Interviewer: What is the target, and where does the binder sit?

Designer: It is outer dynein arm docking complex subunit 4 from bony vertebrates, possibly just one domain. The binder, a nanobody, sits against a mostly helical surface. Every structure and binding effect here is a computer prediction, not a measurement.

Interviewer: The target sequence is MSDPEGETLRSTFPSYMAEGERLYLCGEFSKAAQSFSNALYLQDGDKNCLVARSKCFLKMGDLERSLKDAEASLQSDPAFCKVIA

The starting nanobody, numbered sequentially rather than by an antibody scheme, is QVQLVESGGGLVQAGGSLRLSCAASGITFSDYIMGWYRQAPGKERELVAGIYVPEDIPYYADSVKGRFTISRDNAKNTVYLQMNSLKPEDTAVYYCAAFDFLESIRRYWGQGTQVTVSS

Computed backbone of the complex, before any changes:
Amino acid sequence: MSDPEGETLRSTFPSYMAEGERLYLCGEFSKAAQSFSNALYLQDGDKNCLVARSKCFLKMGDLERSLKDAEASLQSDPAFCKVIA
Amino acid sequence: QVQLVESGGGLVQAGGSLRLSCAASGITFSDYIMGWYRQAPGKERELVAGIYVPEDIPYYADSVKGRFTISRDNAKNTVYLQMNSLKPEDTAVYYCAAFDFLESIRRYWGQGTQVTVSS
Repeated sequence: MSDPEGETLRSTFPSYMAEGERLYLCGEFSKAAQSFSNALYLQDGDKNCLVARSKCFLKMGDLERSLKDAEASLQSDPAFCKVIA
Repeated sequence: QVQLVESGGGLVQAGGSLRLSCAASGITFSDYIMGWYRQAPGKERELVAGIYVPEDIPYYADSVKGRFTISRDNAKNTVYLQMNSLKPEDTAVYYCAAFDFLESIRRYWGQGTQVTVSS
């Protein structure tokens, strides 16, 4: 049987997103990025989550990871892909 | 309206140097990355270097570390890529890009400038 407390805290996409946003507002960018990573594990390629994690990496000065997530978020939105020249 | 205009490309012998410029206009956002990408024939466009504005924190791909330097001129709203010790493998069209992080992520491209490195 899985850990009910761990599953409740870890298993929902909205809870990881909310915790990531809270951590971001607190300036805990590395921890926020990890929470958003947990969310992405549950819903791979989620545009809003990729945008949020990209901003975490930006605040951390990690431009490589920031741009990787930014590029992935643009590929997750076909309408944006068509606009890019 | 954001516009990015690259210049400074050309033909150079291996071991030589070029300086690329990207003049930006119409940028109204405060937290952004200016980047240089390159695309060789038959290959995917790849990130070469980036700079986070306004803090001027740089990033370099491993293949160009120690040879390329990205910098910015605040007064001219221009980003530079100084390319030293050029190799034939650096031959590509080089594109300037800007990434706006305000609400959602938007990406803007320049038209590109050709760099050709001969043996």

What touches what?

Designer: The binder's Ile33, Tyr52, Tyr59, Phe99 and Phe101 cover target Leu58, Leu63 and Leu67, while its Asp31 forms a salt bridge with target Lys59. Each step mutates the template, meaning the best design so far.

Interviewer: Would p.Asp31Tyr, p.Tyr52Arg and p.Ile105Asn leave it binding any differently from the template?

Designer: Yes, far more weakly, the prediction says. No reliable pose emerges. The mutations remove the salt bridge, put a charge beside target Leu58 and Leu63, and make the contact with target Val51 and Ala70 polar. Any could be responsible.

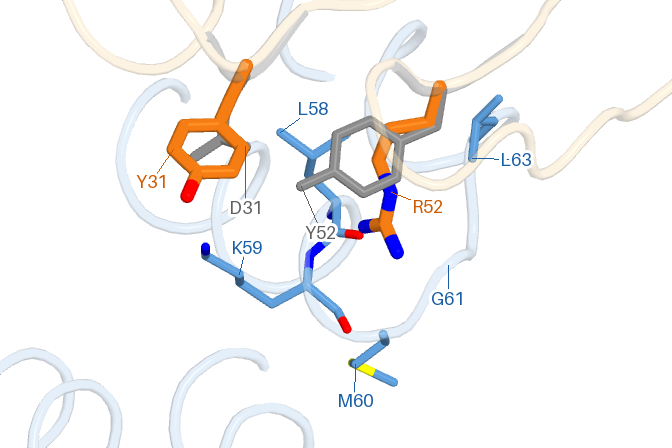
Binder p.Tyr52Arg and p.Asp31Tyr overlaid on the earlier pose near target Leu58, Lys59 and Leu63, with old side chains gray, new ones orange and target residues blue. Dashes in these pictures mark polar contacts in a single prediction; the discussion ignores those that don't recur across predictions.

Interviewer: What happens if we go with p.Ile51Asn and p.Phe99Asn?

Designer: Predicted binding gets much weaker, with no trustworthy pose. Binder Ile51 only grazes target Leu63, but Phe99 lies against target Leu67, Ala70 and Glu71. Polar asparagine may suit that largely greasy spot poorly, though the two mutations aren't separated.

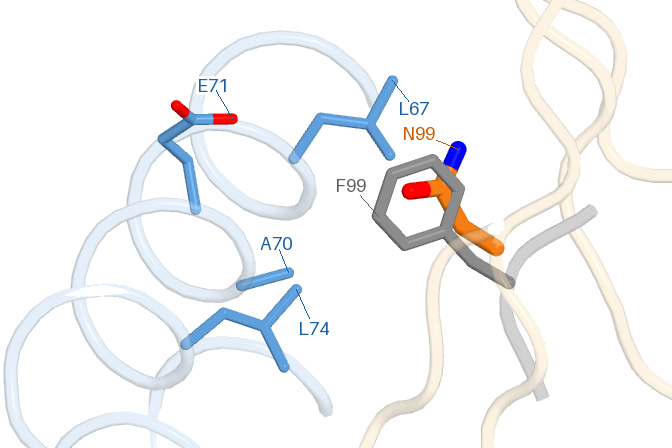
Binder p.Phe99Asn with target Leu67, Ala70, Glu71 and Leu74.

Interviewer: For p.Gly50Phe with p.Glu103Ser, which direction does binding move?

Designer: Upward: modelled binding improves, and this becomes the template. In CDR2, Gly50 hardly reaches target Leu63, whereas phenylalanine rests on target Leu67, plausibly filling a gap. In CDR3, serine keeps the hydrogen bond to target Lys55, which uses the binder's backbone. Binder Tyr59 loses its hydrogen bond to target Glu64, yet the pair comes out ahead.

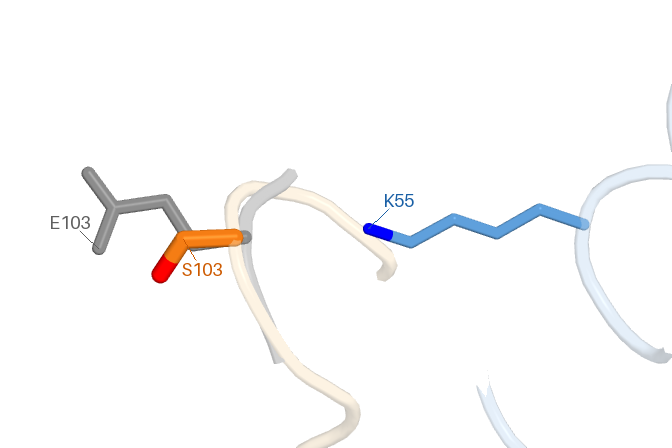
Binder p.Glu103Ser with target Lys55.

Interviewer: How do you rate p.Leu102Asp, p.Ser104Asn and p.Arg107Tyr?

Designer: Beneficial, by prediction, so all three carry forward. Binder Arg107 contacts only target Leu74. Tyrosine also reaches Asp77, Ala79 and Phe80, hydrogen bonding to Asp77 and the Phe80 backbone, and the binder's framework Arg45 joins in at Phe80. Position 102 loses its backbone bond to target Lys55, and 104 stays marginal. The wider footprint may explain the gain, but tyrosine isn't isolated.

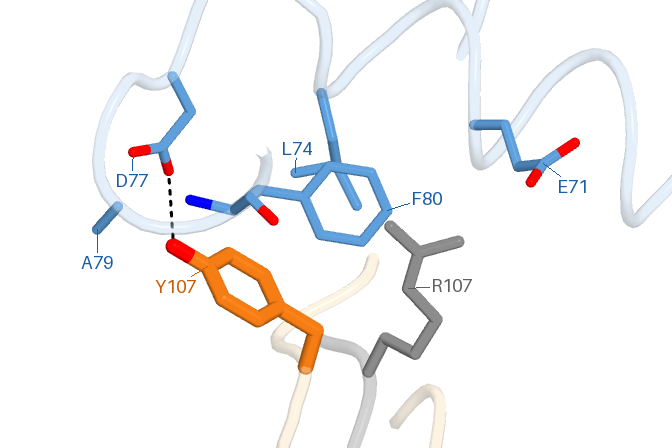
Binder p.Arg107Tyr with target Leu74, Asp77, Ala79 and Phe80.

Interviewer: Do p.Phe50Leu and p.Phe99Pro help or hurt?

Designer: They hurt badly in the model, which finds no dependable pose. Both binder rings rest on target Leu67, and Phe99 by now also reaches Leu74 and Phe80. Besides covering less, proline constrains the backbone and could distort CDR3.

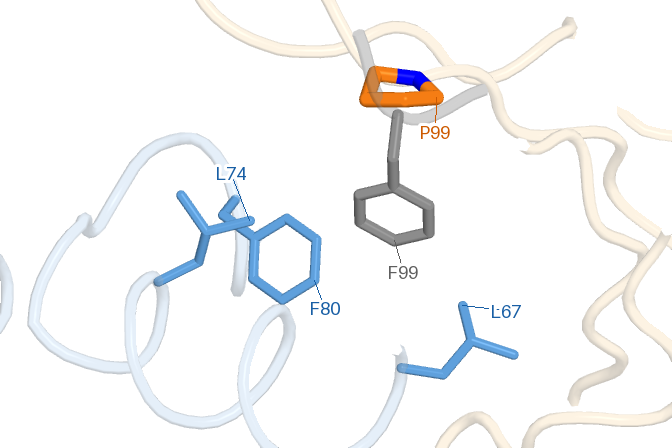
Binder p.Phe99Pro overlaid on the earlier pose near target Leu67, Leu74 and Phe80.

Interviewer: Would p.Phe99Leu and p.Tyr107Arg bind differently from the template?

Designer: No, essentially no differently in the prediction, so the template stays. Leu99 only brushes target Leu67 and Ala70. Arg107 keeps target Leu74 and gives up tyrosine's other contacts, but forms a salt bridge with target Glu71, which may compensate.

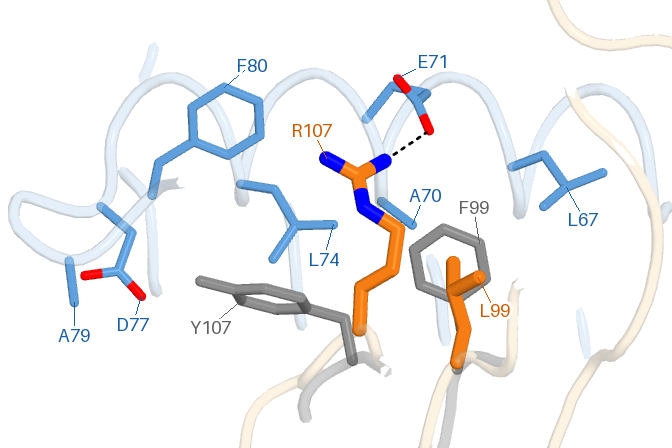
Binder p.Tyr107Arg and p.Phe99Leu with target Leu67, Glu71, Leu74 and Phe80.

Interviewer: What happens with p.Ile33Val and p.Tyr107His?

Designer: Nothing really; predicted binding is roughly unchanged. In CDR1, the shorter valine keeps target Leu67 but loses Leu58 and Leu63. Histidine still covers target Leu74 and Phe80, without tyrosine's hydrogen bonds, while binder Trp109 gains target Ile84. Those bonds look dispensable.

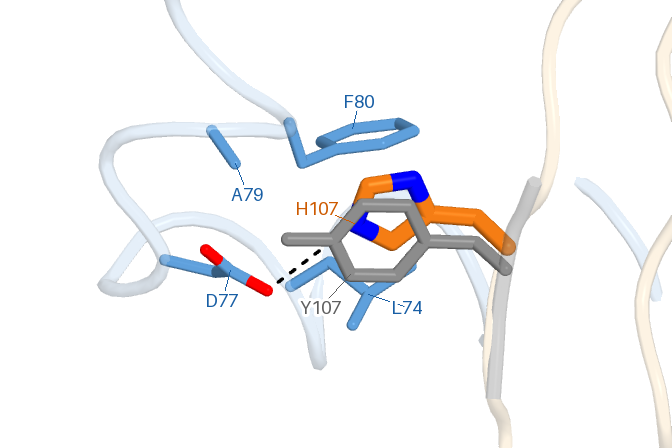
Binder p.Tyr107His with target Leu74, Asp77, Ala79 and Phe80.

Interviewer: Which way does binding go for p.Tyr52Val with p.Tyr59Asn?

Designer: Sharply downward, as computed. Both CDR2 positions keep target Leu63, but 52 loses target Leu58 and 59 loses target Leu67. Shrinking both rings probably leaves this hydrophobic patch poorly covered.

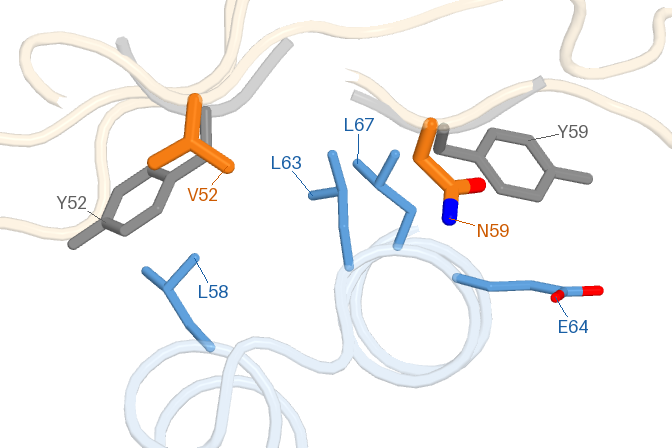
Binder p.Tyr59Asn and p.Tyr52Val with target Leu58, Leu63, Glu64 and Leu67.

Interviewer: Rate p.Tyr52Leu with p.Tyr107Val.

Designer: Very harmful, most likely, and no convincing pose is predicted. The binder gives up one ring on target Leu58 and Leu63 and another on Leu74 and Phe80. Valine may be too short where arginine and histidine suffice, but Leu52 could equally be the cause.

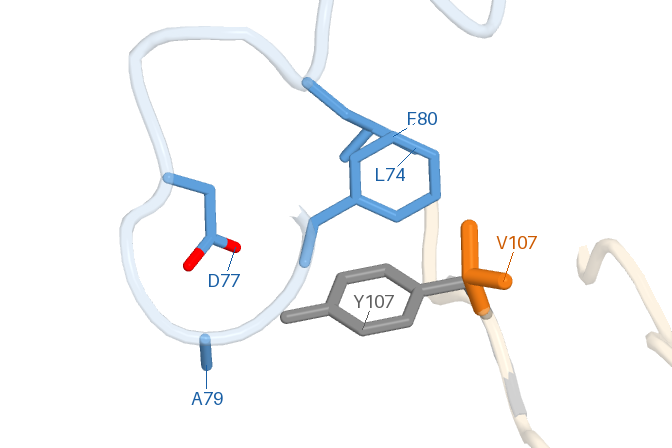
Binder p.Tyr107Val overlaid on the earlier pose near target Leu74, Asp77, Ala79 and Phe80.

Interviewer: Do p.Ile51Arg and p.Phe99Leu help or hurt?

Designer: They hurt predicted binding. Position 51 stays at the fringe of target Leu63, while Leu99 loses target Leu74 and Phe80 and only skims Leu67. Binder Asp31 gains a salt bridge to target Lys59, apparently not enough. Leu99 is tolerated alongside Arg107, so either that partner matters or Arg51 carries its own cost.

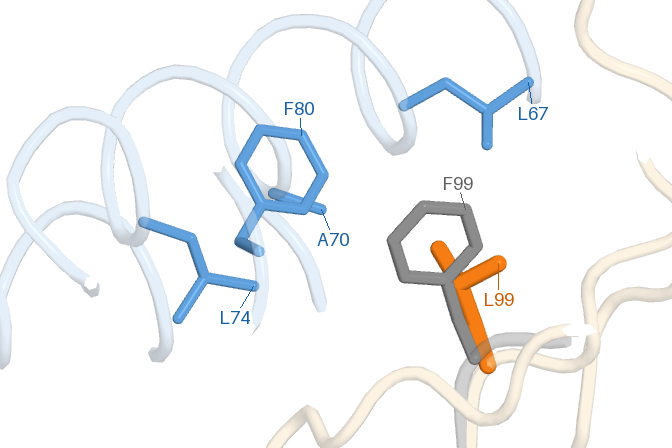
Binder p.Phe99Leu with target Leu67, Ala70, Leu74 and Phe80.

Interviewer: Would p.Ile57Tyr, p.Phe101Gly and p.Ile105Pro change binding?

Designer: Yes, it is expected to be far weaker, and the pose is uncertain. Binder Ile57 is peripheral, but Phe101 lies across target Ser54, Lys55 and Leu58, and Ile105 meets Val51 and Ala70. Glycine removes a side chain outright, and together with proline it may reshape CDR3.

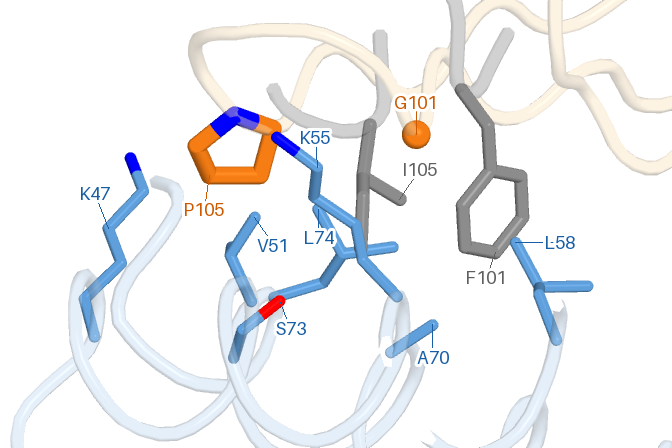
Binder p.Ile105Pro and p.Phe101Gly with target Val51, Lys55, Leu58 and Ala70.

Interviewer: What if we go with p.Tyr52Leu, p.Phe99Leu and p.Phe101Leu?

Designer: Modelled binding gets much weaker, and the pose shifts. Leu52 keeps target Leu63 but loses Leu58, while the binder's Leu99 and Leu101 make only glancing contact. All three remain hydrophobic, which suggests that shape and reach matter too.

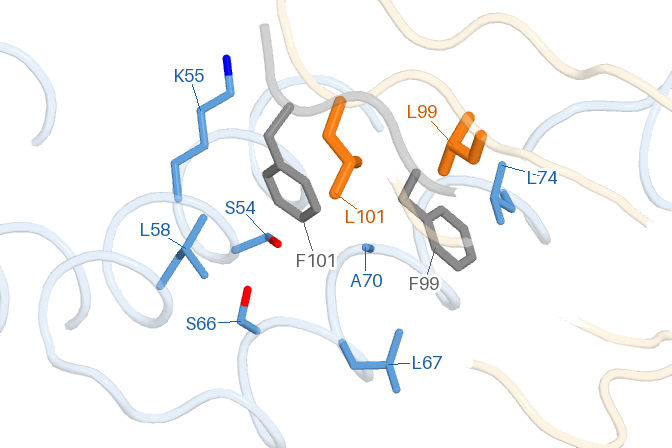
Binder p.Phe101Leu and p.Phe99Leu with target Lys55, Leu58, Leu67 and Ala70.

Interviewer: And the direction for p.Tyr52Ala with p.Tyr59Val?

Designer: Steeply downward in the prediction, without a credible pose. The tyrosines together span target Leu58, Leu63, Glu64 and Leu67. Small replacements probably cannot, echoing the earlier loss of both rings.

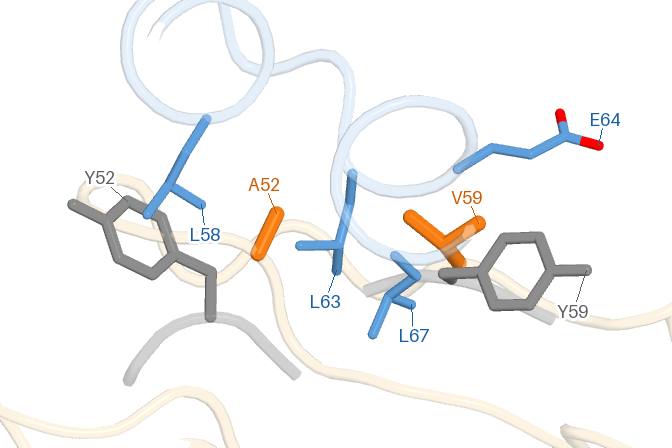
Binder p.Tyr59Val and p.Tyr52Ala overlaid on the earlier pose near target Leu58, Leu63, Glu64 and Leu67.

Interviewer: How do you rate p.Phe50Gly, p.Tyr52Asn and p.Tyr107Arg?

Designer: Neutral, most likely, in the model. Position 50 loses target Leu67, Asn52 keeps only Leu63, and Arg107 keeps only Leu74. The binder's Tyr59 regains its hydrogen bond to target Glu64, and its Phe99 regains Glu71. The contacts don't fully explain why so much loss is tolerated, but Tyr52 is evidently replaceable in some settings.

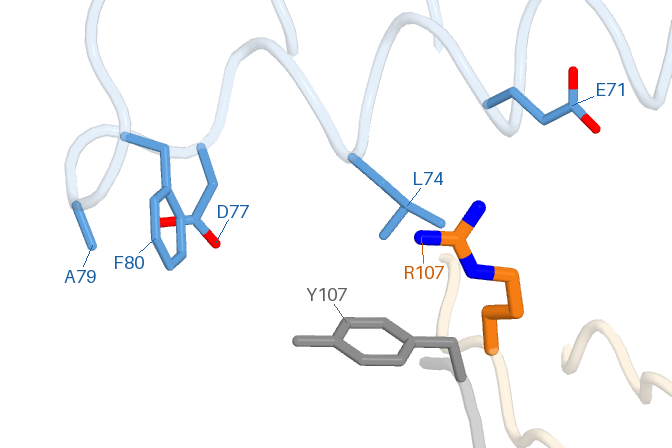
Binder p.Tyr107Arg with target Glu71, Leu74, Asp77 and Phe80.

Interviewer: Do p.Ile33Asn, p.Pro58Lys and p.Asn104Thr help or hurt?

Designer: They hurt greatly, by prediction, and no firm pose remains. Binder positions 58 and 104 scarcely meet the target, whereas Ile33 sits among target Leu58, Leu63 and Leu67. Since valine is tolerated there, I suspect the cost of burying a polar amide, though it isn't isolated.

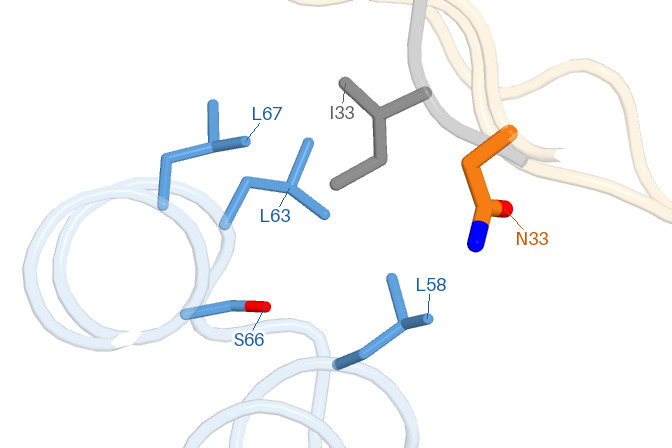
Binder p.Ile33Asn with target Leu58, Leu63 and Leu67.

Interviewer: Would p.Ile51Tyr and p.Tyr52Met bind differently from the template?

Designer: Yes, far more weakly as modelled, with no settled pose. Flexible methionine replaces the ring on target Leu58 and Leu63. Binder Ile51 has little target contact, so a bulky replacement might instead disturb CDR2 itself.

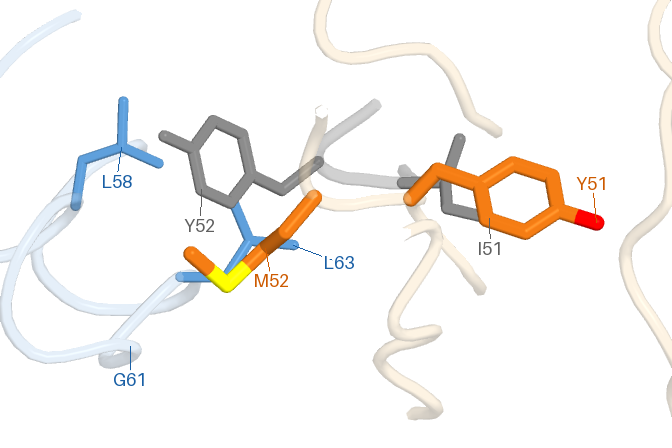
Binder p.Tyr52Met and p.Ile51Tyr with target Leu58, Gly61 and Leu63.

Interviewer: What happens with p.Pro58Thr and p.Phe99Val?

Designer: Predicted binding improves, making this the template. Thr58, like proline, just grazes target Leu63. Val99 keeps target Leu67 but gives up Leu74 and Phe80. Binder Arg45 also leaves Phe80, while Trp109 gains target Ile84. The contacts don't readily explain the gain, and neither mutation can claim it alone.

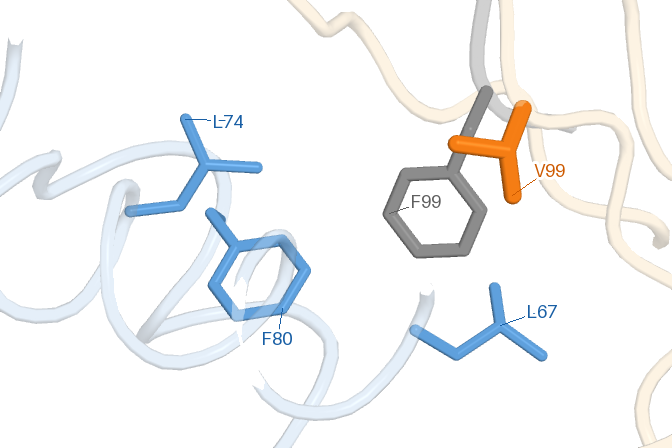
Binder p.Phe99Val with target Leu67, Leu74 and Phe80.

Interviewer: Which design is best overall?

Designer: That one, with a confidently modelled interface and far better predicted binding than the start. It carries p.Gly50Phe, p.Pro58Thr, p.Phe99Val, p.Leu102Asp, p.Glu103Ser, p.Ser104Asn and p.Arg107Tyr.

Its sequence is QVQLVESGGGLVQAGGSLRLSCAASGITFSDYIMGWYRQAPGKERELVAFIYVPEDITYYADSVKGRFTISRDNAKNTVYLQMNSLKPEDTAVYYCAAVDFDSNIRYYWGQGTQVTVSS

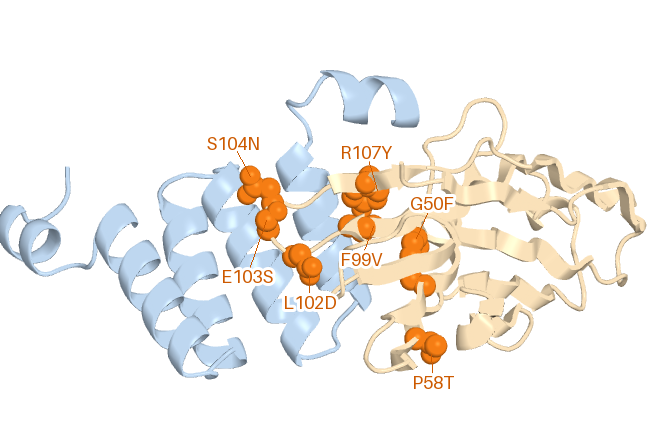
The whole final complex, with the target pale blue, the binder pale orange and side chains that differ from the start as orange spheres.

Interviewer: So what does this target want from a binder?

Designer: The predictions favor hydrophobic cover over target Leu58, Leu63 and Leu67. On the binder, that means isoleucine or valine at 33, rings at 50, 52, 59 and 101, and valine or phenylalanine at 99, although the rings at 50 and 52 can go in one combination. Binder Ile105 covers target Val51 and Ala70, Tyr107 covers Leu74 and Phe80, and framework Arg45 and Trp109 reach Ile84. Histidine or arginine can also serve at 107.

The favored polar links run from binder Asp31 to target Lys59, from Tyr37 to Glu71, and from the backbone at 103 to Lys55.

With the caution that every mutation comes in company, the predictions argue against asparagine at binder 33 or 99, proline or glycine at CDR3's packing positions, replacing Ile51, and shrinking Tyr52 and Tyr59 together.